The target was an XRE family transcriptional regulator from Conexibacter.

Target sequence: MGTRTLDRRRLDSPHRNPLLERFGLAARRLREERGLTRDAVGVASGLSPVYIGNIERGEVNPTLLTQTRLATGLGIPLDALVAAAFGDDERDR

Starting antibody Fv, with VH and VL each numbered sequentially: VH: QVQLVESGGGSVQPGRSLRLSCEASGFTFGYQYDHWVRQPPGKGLEWVSSIISYDGKTAYADSVKGRFTISRDNARNSLYLQMNSLRLEDTAFYYCAKELLDVRKPGGYKYYWGQGTLVTVSS VL: QSVLTQPPSASGTPGQRVTISCSGSSSNIGAFAVYWYQQLPGTAPKLLIYRNDKRPSGVPDRFSGSRSGTSASLAISGLRSEDEADYYCAAQDLSIIYSTVFGTGTKVTVL

Structure prediction before any mutation:
Amino acid sequence: MGTRTLDRRRLDSPHRNPLLERFGLAARRLREERGLTRDAVGVASGLSPVYIGNIERGEVNPTLLTQTRLATGLGIPLDALVAAAFGDDERDR
Amino acid sequence: QVQLVESGGGSVQPGRSLRLSCEASGFTFGYQYDHWVRQPPGKGLEWVSSIISYDGKTAYADSVKGRFTISRDNARNSLYLQMNSLRLEDTAFYYCAKELLDVRKPGGYKYYWGQGTLVTVSS
Amino acid sequence: QSVLTQPPSASGTPGQRVTISCSGSSSNIGAFAVYWYQQLPGTAPKLLIYRNDKRPSGVPDRFSGSRSGTSASLAISGLRSEDEADYYCAAQDLSIIYSTVFGTGTKVTVL
């Protein structure tokens, strides 16, 4: 068994990418500020509540389409979700 | 800081129409989730309809589906309720309510109510 | 349309603690945060508690909220005559996305 290829298991490790952690924290903040559970966002987005939890904890790298579904479930456009996560650092640059 | 003022209430006979308006004063930044809530005199609160400012998605209570239409004019920052085929049971105070979400900062969520406008449906 | 169940009335003397229950289901209180509204006679409702247990600026700390399972509770400690009002709980409901379900309302009387 040689060198492992990149796969989803590496993205789920406890040593997660800081960008995924920032994105997940912003998504969780916006959900909680609106008083939504993960189940409620799941119904509106088509994502499972477990998978939403994985995103919020930075344990997965969501595709662009998954990020868009999550934003829909939060009732905002994707650019707003991205701005909530990265606006202080990236937009000012 | 944000004030909501409803208008367009009045007395009408069953089967007639009315159009309610809700004007917001005080400029707001953020995504808006707007609602109409009614209260028959001496009774409890009943949700009527909602609209999301971003994508225009709407929802309606079963009691008003097909008769009422919620809409927004984003340029005027106005919320409307077109009420057709009015019935005796539609008699109520009608309140607009507005949720504001400013995604740029924690605590950017606010919730406002108007003072209401009376709709009376009677023969 | 679903409704959250509250006792129709509650009463107390000045200084007492009054609690108001709010009973729902897994599709509403079980899935969404609970809000409480105070409605003084002849006025519009006013937000009293948001996100289960948070108070907006200007709401005294003698008002407190909680949520457990499919139920919620509002407590008013140190009851005052100005607390005489109708109180409503509210939550969203999974059956109609973007809806709000209100409680049946509780009239609080200060004896």

All structures and binding outcomes here were predicted from models of the interface, and none was measured.

The first mutant combined VH p.Leu101Phe with VL p.Gly30Lys and p.Ala33Trp, and was predicted to destabilize binding relative to the starting design. VH Leu101 had rested against target Arg34, VL Gly30 had grazed target Thr37, and VL Ala33 had shared a backbone hydrogen bond with target Gly35. The mutant could not be placed reliably on the target, so its contacts were unknown. Three larger side chains may have crowded a close fit, but none could be blamed individually, and all were dropped.

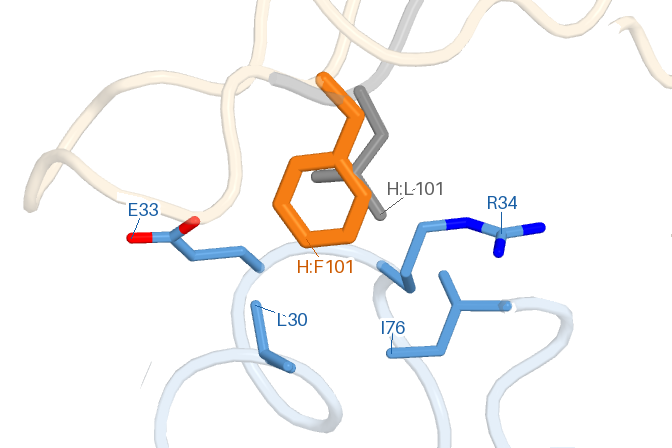
VH p.Leu101Phe near target Leu30, Glu33, Arg34 and Ile76, with the old side chain in gray, the new one in orange and target residues in blue. Dashes in these pictures mark polar contacts in a single prediction; the description keeps to bonds found in a majority of the models.

VH p.Tyr33Phe, in CDR-H1, neither helped nor hurt predicted binding. The tyrosine had lain against target Arg34 and Gly75 and hydrogen-bonded to the Gly75 backbone. Phenylalanine, which lacks the hydroxyl, lost that bond but kept both packing contacts, suggesting that the ring did most of the work. Tyrosine was retained.

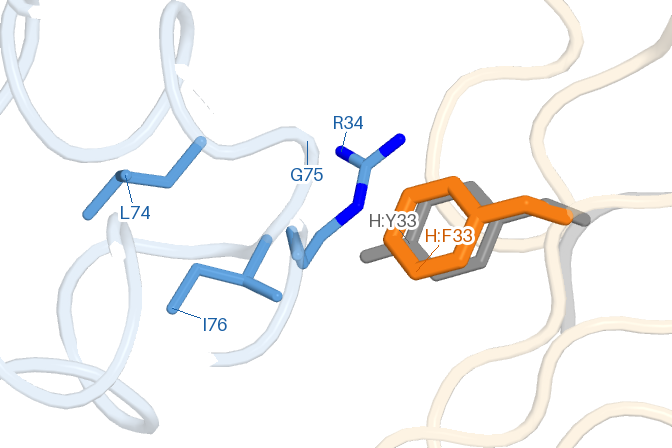
VH p.Tyr33Phe beside target Arg34, Leu74, Gly75 and Ile76.

Together, VH p.Tyr33Glu, VH p.Tyr54Met and VL p.Ala31Asn were predicted to reduce affinity compared with the starting design. The mutant removed two rings from the target's Gly75 to Pro77 loop, where VH Tyr54 had covered Ile76 and Pro77. It also altered a VL residue whose backbone bonded to target Thr37. No trustworthy binding arrangement emerged to show which change mattered, and the set was discarded.

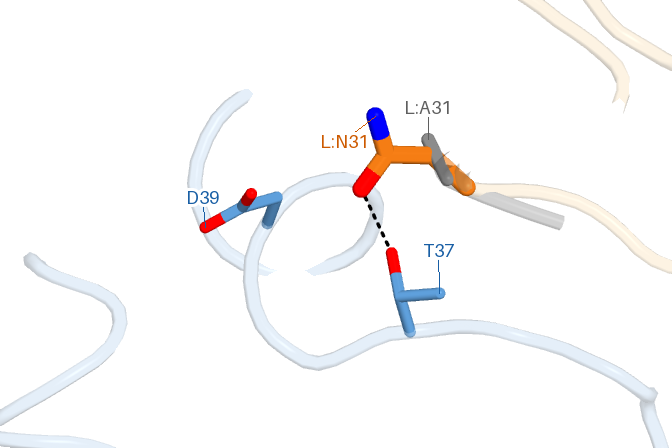
VL p.Ala31Asn near target Thr37 and Asp39.

With VH p.Tyr31Val, VH p.Tyr54Phe and VL p.Tyr98Trp in place, modelled binding was stronger than for the starting design. VH Tyr31 had touched target Ile76, Pro77 and Ala80, whereas the smaller valine reached only Ile76. VH Phe54, in CDR-H2, kept its hold on Ile76 and Pro77 and added Gly75. In CDR-L3, VL Tyr98 had made no consistent contact, but the larger tryptophan reached target Ala44 and Gly75. Hydrophobic side chains plausibly suited this largely nonpolar surface, although the mutant could not divide the credit. All three were carried forward in the best design so far.

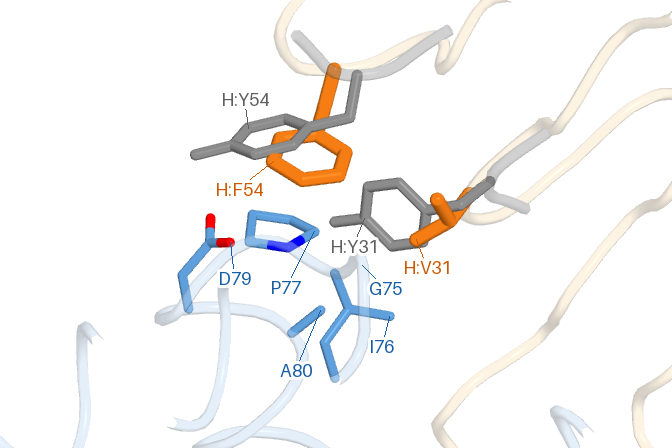
VH p.Tyr31Val and p.Tyr54Phe along target Gly75, Ile76, Pro77, Asp79 and Ala80.

Adding VH p.Tyr109Ile probably raised affinity above that of the best design so far, according to the prediction. Both the old and new side chains at this CDR-H3 position only brushed target Glu33, so the contacts did not explain the gain. Isoleucine was kept.

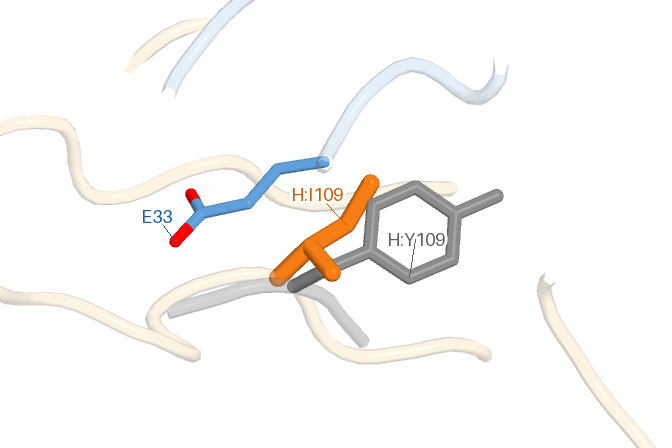
VH p.Tyr109Ile next to target Glu33.

The next mutant carried VH p.Tyr33Ser with VL p.Ala33Asp and p.Leu94Gln, and the computed verdict was strongly destabilizing. VH Ser33 hydrogen-bonded to target Arg34 but gave up the ring's packing and its bond to Gly75. VL Asp33 kept the contacts with target Gly35, while nearby VL Ala31 lost its backbone-to-backbone bond with Thr37. VL Leu94 had sat against target Ala40 and Val43, whereas glutamine merely skimmed Asp39 and Ala40. Trading nonpolar packing for polar groups was a likely cost of the combination, which was not kept.

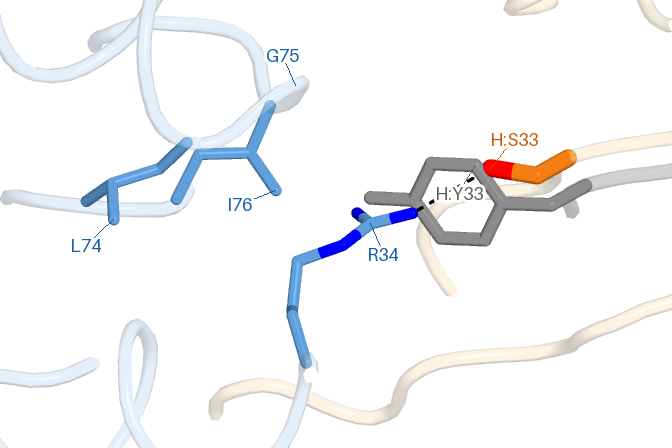
VH p.Tyr33Ser beside target Arg34, Leu74, Gly75 and Ile76.

VH p.Val31Tyr, which restored the original residue, hurt predicted binding. In the best design so far, the valine touched only target Pro77. Tyrosine spread across Ile76, Pro77 and Ala80, and VH Tyr33 gained hydrogen bonds to target Arg34 and the Leu74 backbone. The richer contacts did not account for the loss, though the bulky ring may have been awkward to accommodate. This single change supported a role for valine in the earlier triple mutant's gain, and valine stayed.

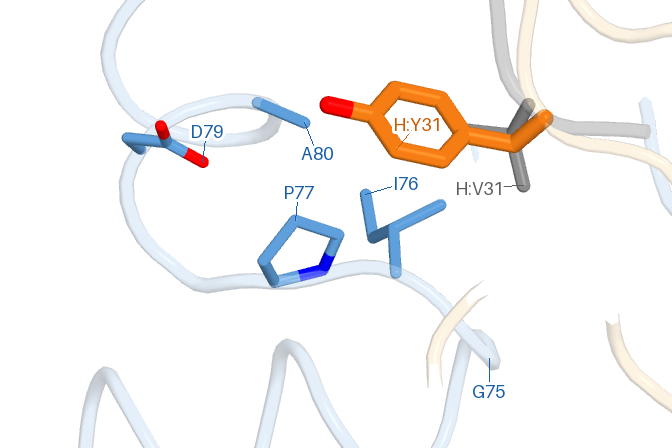
VH p.Val31Tyr over target Gly75, Ile76, Pro77, Asp79 and Ala80.

VL p.Ala31Ser, compared with the best design so far, was predicted to preserve affinity. Both residues made the same hydrogen bonds to target Thr37. Because this CDR-L1 position bonded through its backbone, one small side chain could presumably stand in for another. Alanine was left in place.

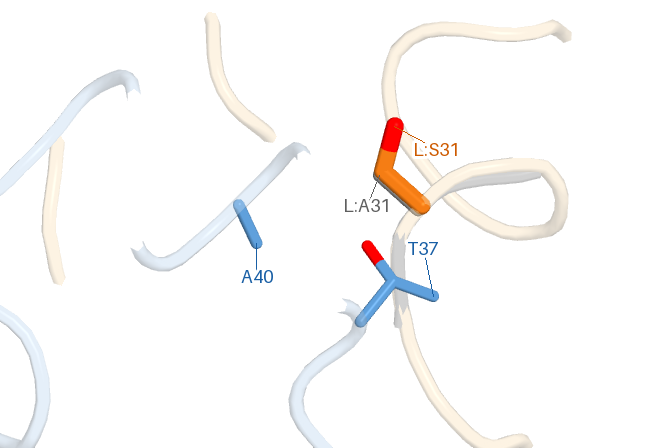
VL p.Ala31Ser near target Thr37 and Ala40.

With VL p.Thr100Ile, expected binding was about the same as for the best design so far. Neither residue at this CDR-L3 position made lasting contact with the target, so the added hydrophobicity apparently had nothing to act on. Elsewhere, VL Arg51 exchanged packing on target Glu32 for packing on Gly35. The substitution was not adopted.

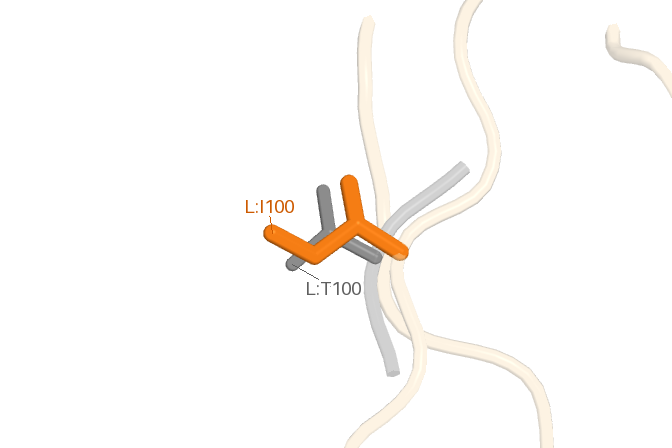
VL p.Thr100Ile, with no target residue close enough to be drawn.

The VH p.Val103Phe mutant's modelled affinity probably rose above that of the best design so far. In CDR-H3, the valine had nestled against target Leu30, Ala80 and Ala84. Phenylalanine lay on Ala80 and Ala83 instead, and the backbone hydrogen bond to target Arg29 survived. Alanines leave a shallow, nonpolar patch on a helix, which a flat ring may have covered more effectively. Phenylalanine was carried forward.

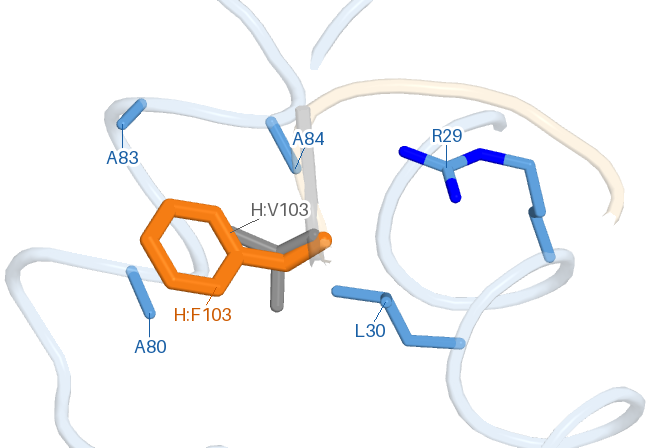
VH p.Val103Phe among target Arg29, Leu30, Ala80, Ala83 and Ala84.

A mutant combining VH p.Val31Tyr, VH p.Pro106Asn and VL p.Ala31Ser was predicted to be strongly destabilizing for binding. VH Tyr31 added target Ala80 to the Pro77 contact, and VL Ser31 kept the bonds to Thr37. VH Pro106 had leaned on target Arg29, but asparagine met Asp89 instead. VH Gly107 lost its backbone bond to target Glu33, while VH Arg104 gained one to Arg29. Removing the rigid proline may have rearranged CDR-H3, but the tyrosine was already a suspect. None of the three was kept.

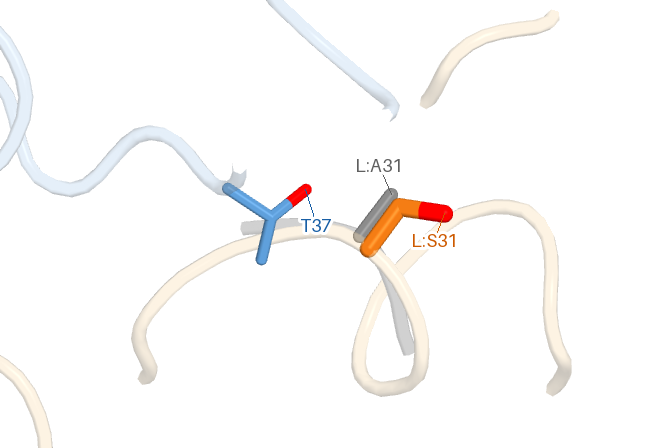
VL p.Ala31Ser next to target Thr37.

VH p.Val31Tyr alone, now in the design containing VH Phe103, greatly hurt predicted binding. Tyrosine again touched target Pro77 and Ala80, where valine had reached only Pro77. Since Phe103 also used Ala80, the two rings may have competed for room. This substitution was enough for a large loss, so the preceding result could not be pinned on removing the proline. Valine was retained.

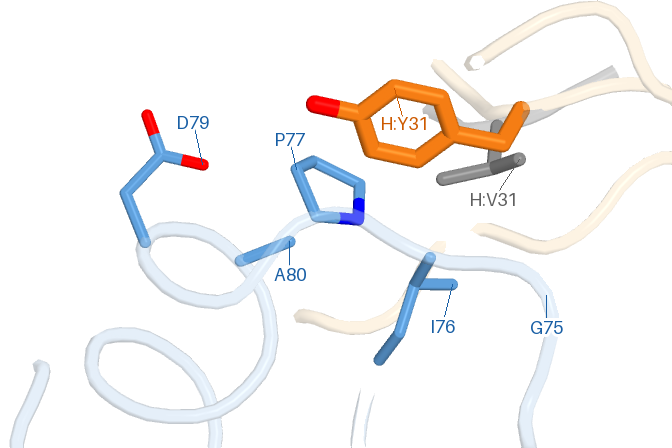
VH p.Val31Tyr near target Gly75, Ile76, Pro77, Asp79 and Ala80.

VH p.Tyr33Met was predicted to lower affinity relative to the best design so far. Methionine made only glancing contact with target Arg34 and lost both the packing and the hydrogen bond at Gly75. A new salt bridge between VH Glu99 and target Arg34 did not make up the difference. A flexible hydrophobic chain seemed a poor replacement for the flat ring, and it was rejected.

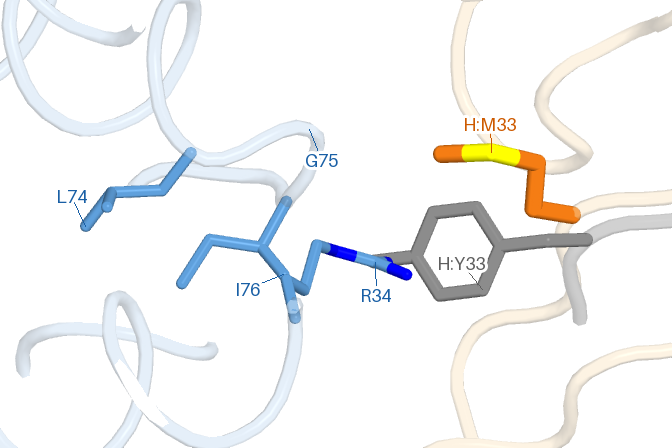
VH p.Tyr33Met beside target Arg34, Leu74, Gly75 and Ile76.

With VH p.Tyr33His, computed binding was far weaker than for the best design so far. Histidine kept both interactions with target Gly75, but hydrogen-bonded to Arg34 rather than packing against it. VH Leu101 also lost contact with target Leu30. Given that phenylalanine had been tolerated without any hydrogen bond, the position appeared to need a larger, less polar ring than histidine's. Tyrosine stayed.

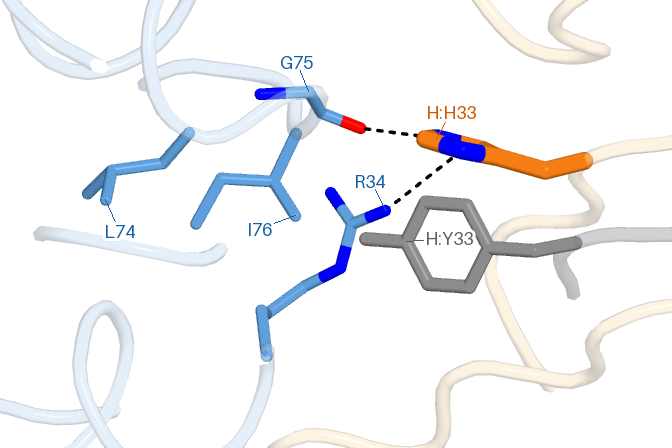
VH p.Tyr33His beside target Arg34, Leu74, Gly75 and Ile76.

For the mutant with VH p.Phe103Val, VL p.Ala31Ser and VL p.Gln92Gly, predicted affinity probably stayed level with the best design so far. VH Val103 returned to target Leu30, Ala80 and Ala84, and VL Ser31 maintained the bonds to Thr37. Glycine removed the faint contacts of VL Gln92 with target Arg34 and Leu36, while VL Trp98 gained Leu36 and VL Ile97 gained Ala44. That repacking may have offset the loss of phenylalanine, but the effects were not separated. The mutant was not adopted.

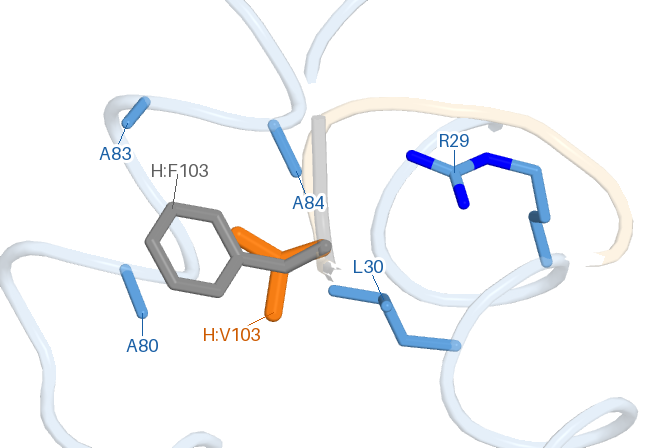
VH p.Phe103Val among target Arg29, Leu30, Ala80, Ala83 and Ala84.

The best design overall carried VH p.Tyr31Val, p.Tyr54Phe, p.Val103Phe and p.Tyr109Ile, together with VL p.Tyr98Trp. It was predicted to bind far better than the starting design, with moderate confidence in the modelled interface.

Final design: VH: QVQLVESGGGSVQPGRSLRLSCEASGFTFGVQYDHWVRQPPGKGLEWVSSIISFDGKTAYADSVKGRFTISRDNARNSLYLQMNSLRLEDTAFYYCAKELLDFRKPGGIKYYWGQGTLVTVSS VL: QSVLTQPPSASGTPGQRVTISCSGSSSNIGAFAVYWYQQLPGTAPKLLIYRNDKRPSGVPDRFSGSRSGTSASLAISGLRSEDEADYYCAAQDLSIIWSTVFGTGTKVTVL

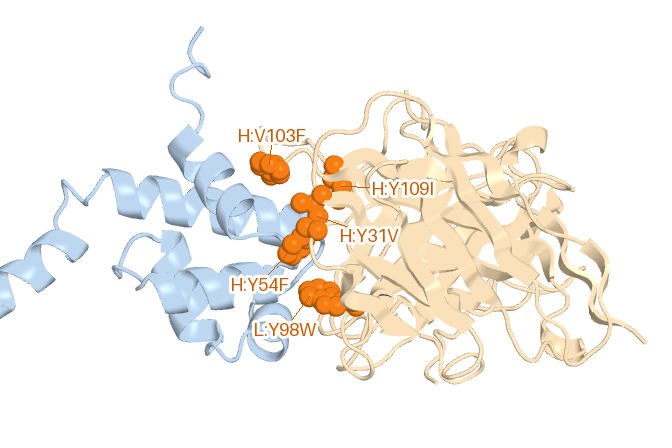
The whole final complex, with the target in pale blue, the binder in pale orange and side chains that differ from the start as orange spheres.

Overall, the predictions favored well-fitted nonpolar side chains around a set of backbone hydrogen bonds. Target Arg34 and Gly75 called for tyrosine or phenylalanine at VH 33, and Pro77 for a compact valine at VH 31. Target Ala80 and Ala83 suited phenylalanine at VH 103, though valine matched it alongside two VL substitutions. Isoleucine beat tyrosine at VH 109, beside target Glu33, for unclear reasons. VH Phe54 on target Gly75 to Pro77 and VL Trp98 on Ala44 and Gly75 were favored only as part of a group.

The best model also retained VH Leu101 on target Leu30 and Arg34, VL Phe32 on Leu36 and Ala40, VL Leu94 on Ala40 and Val43, and VL Arg51 on Glu32 and Glu33. Backbone bonds ran from VH 103, 105 and 107 to target Arg29 and Glu33, and from VL 31 and 33 to Thr37 and Gly35, with alanine or serine serving at VL 31. The predictions argued against tyrosine at VH 31 and methionine or histidine at VH 33. Less specifically, they discouraged combinations that enlarged several close-fitting residues or replaced nonpolar packing with polar groups.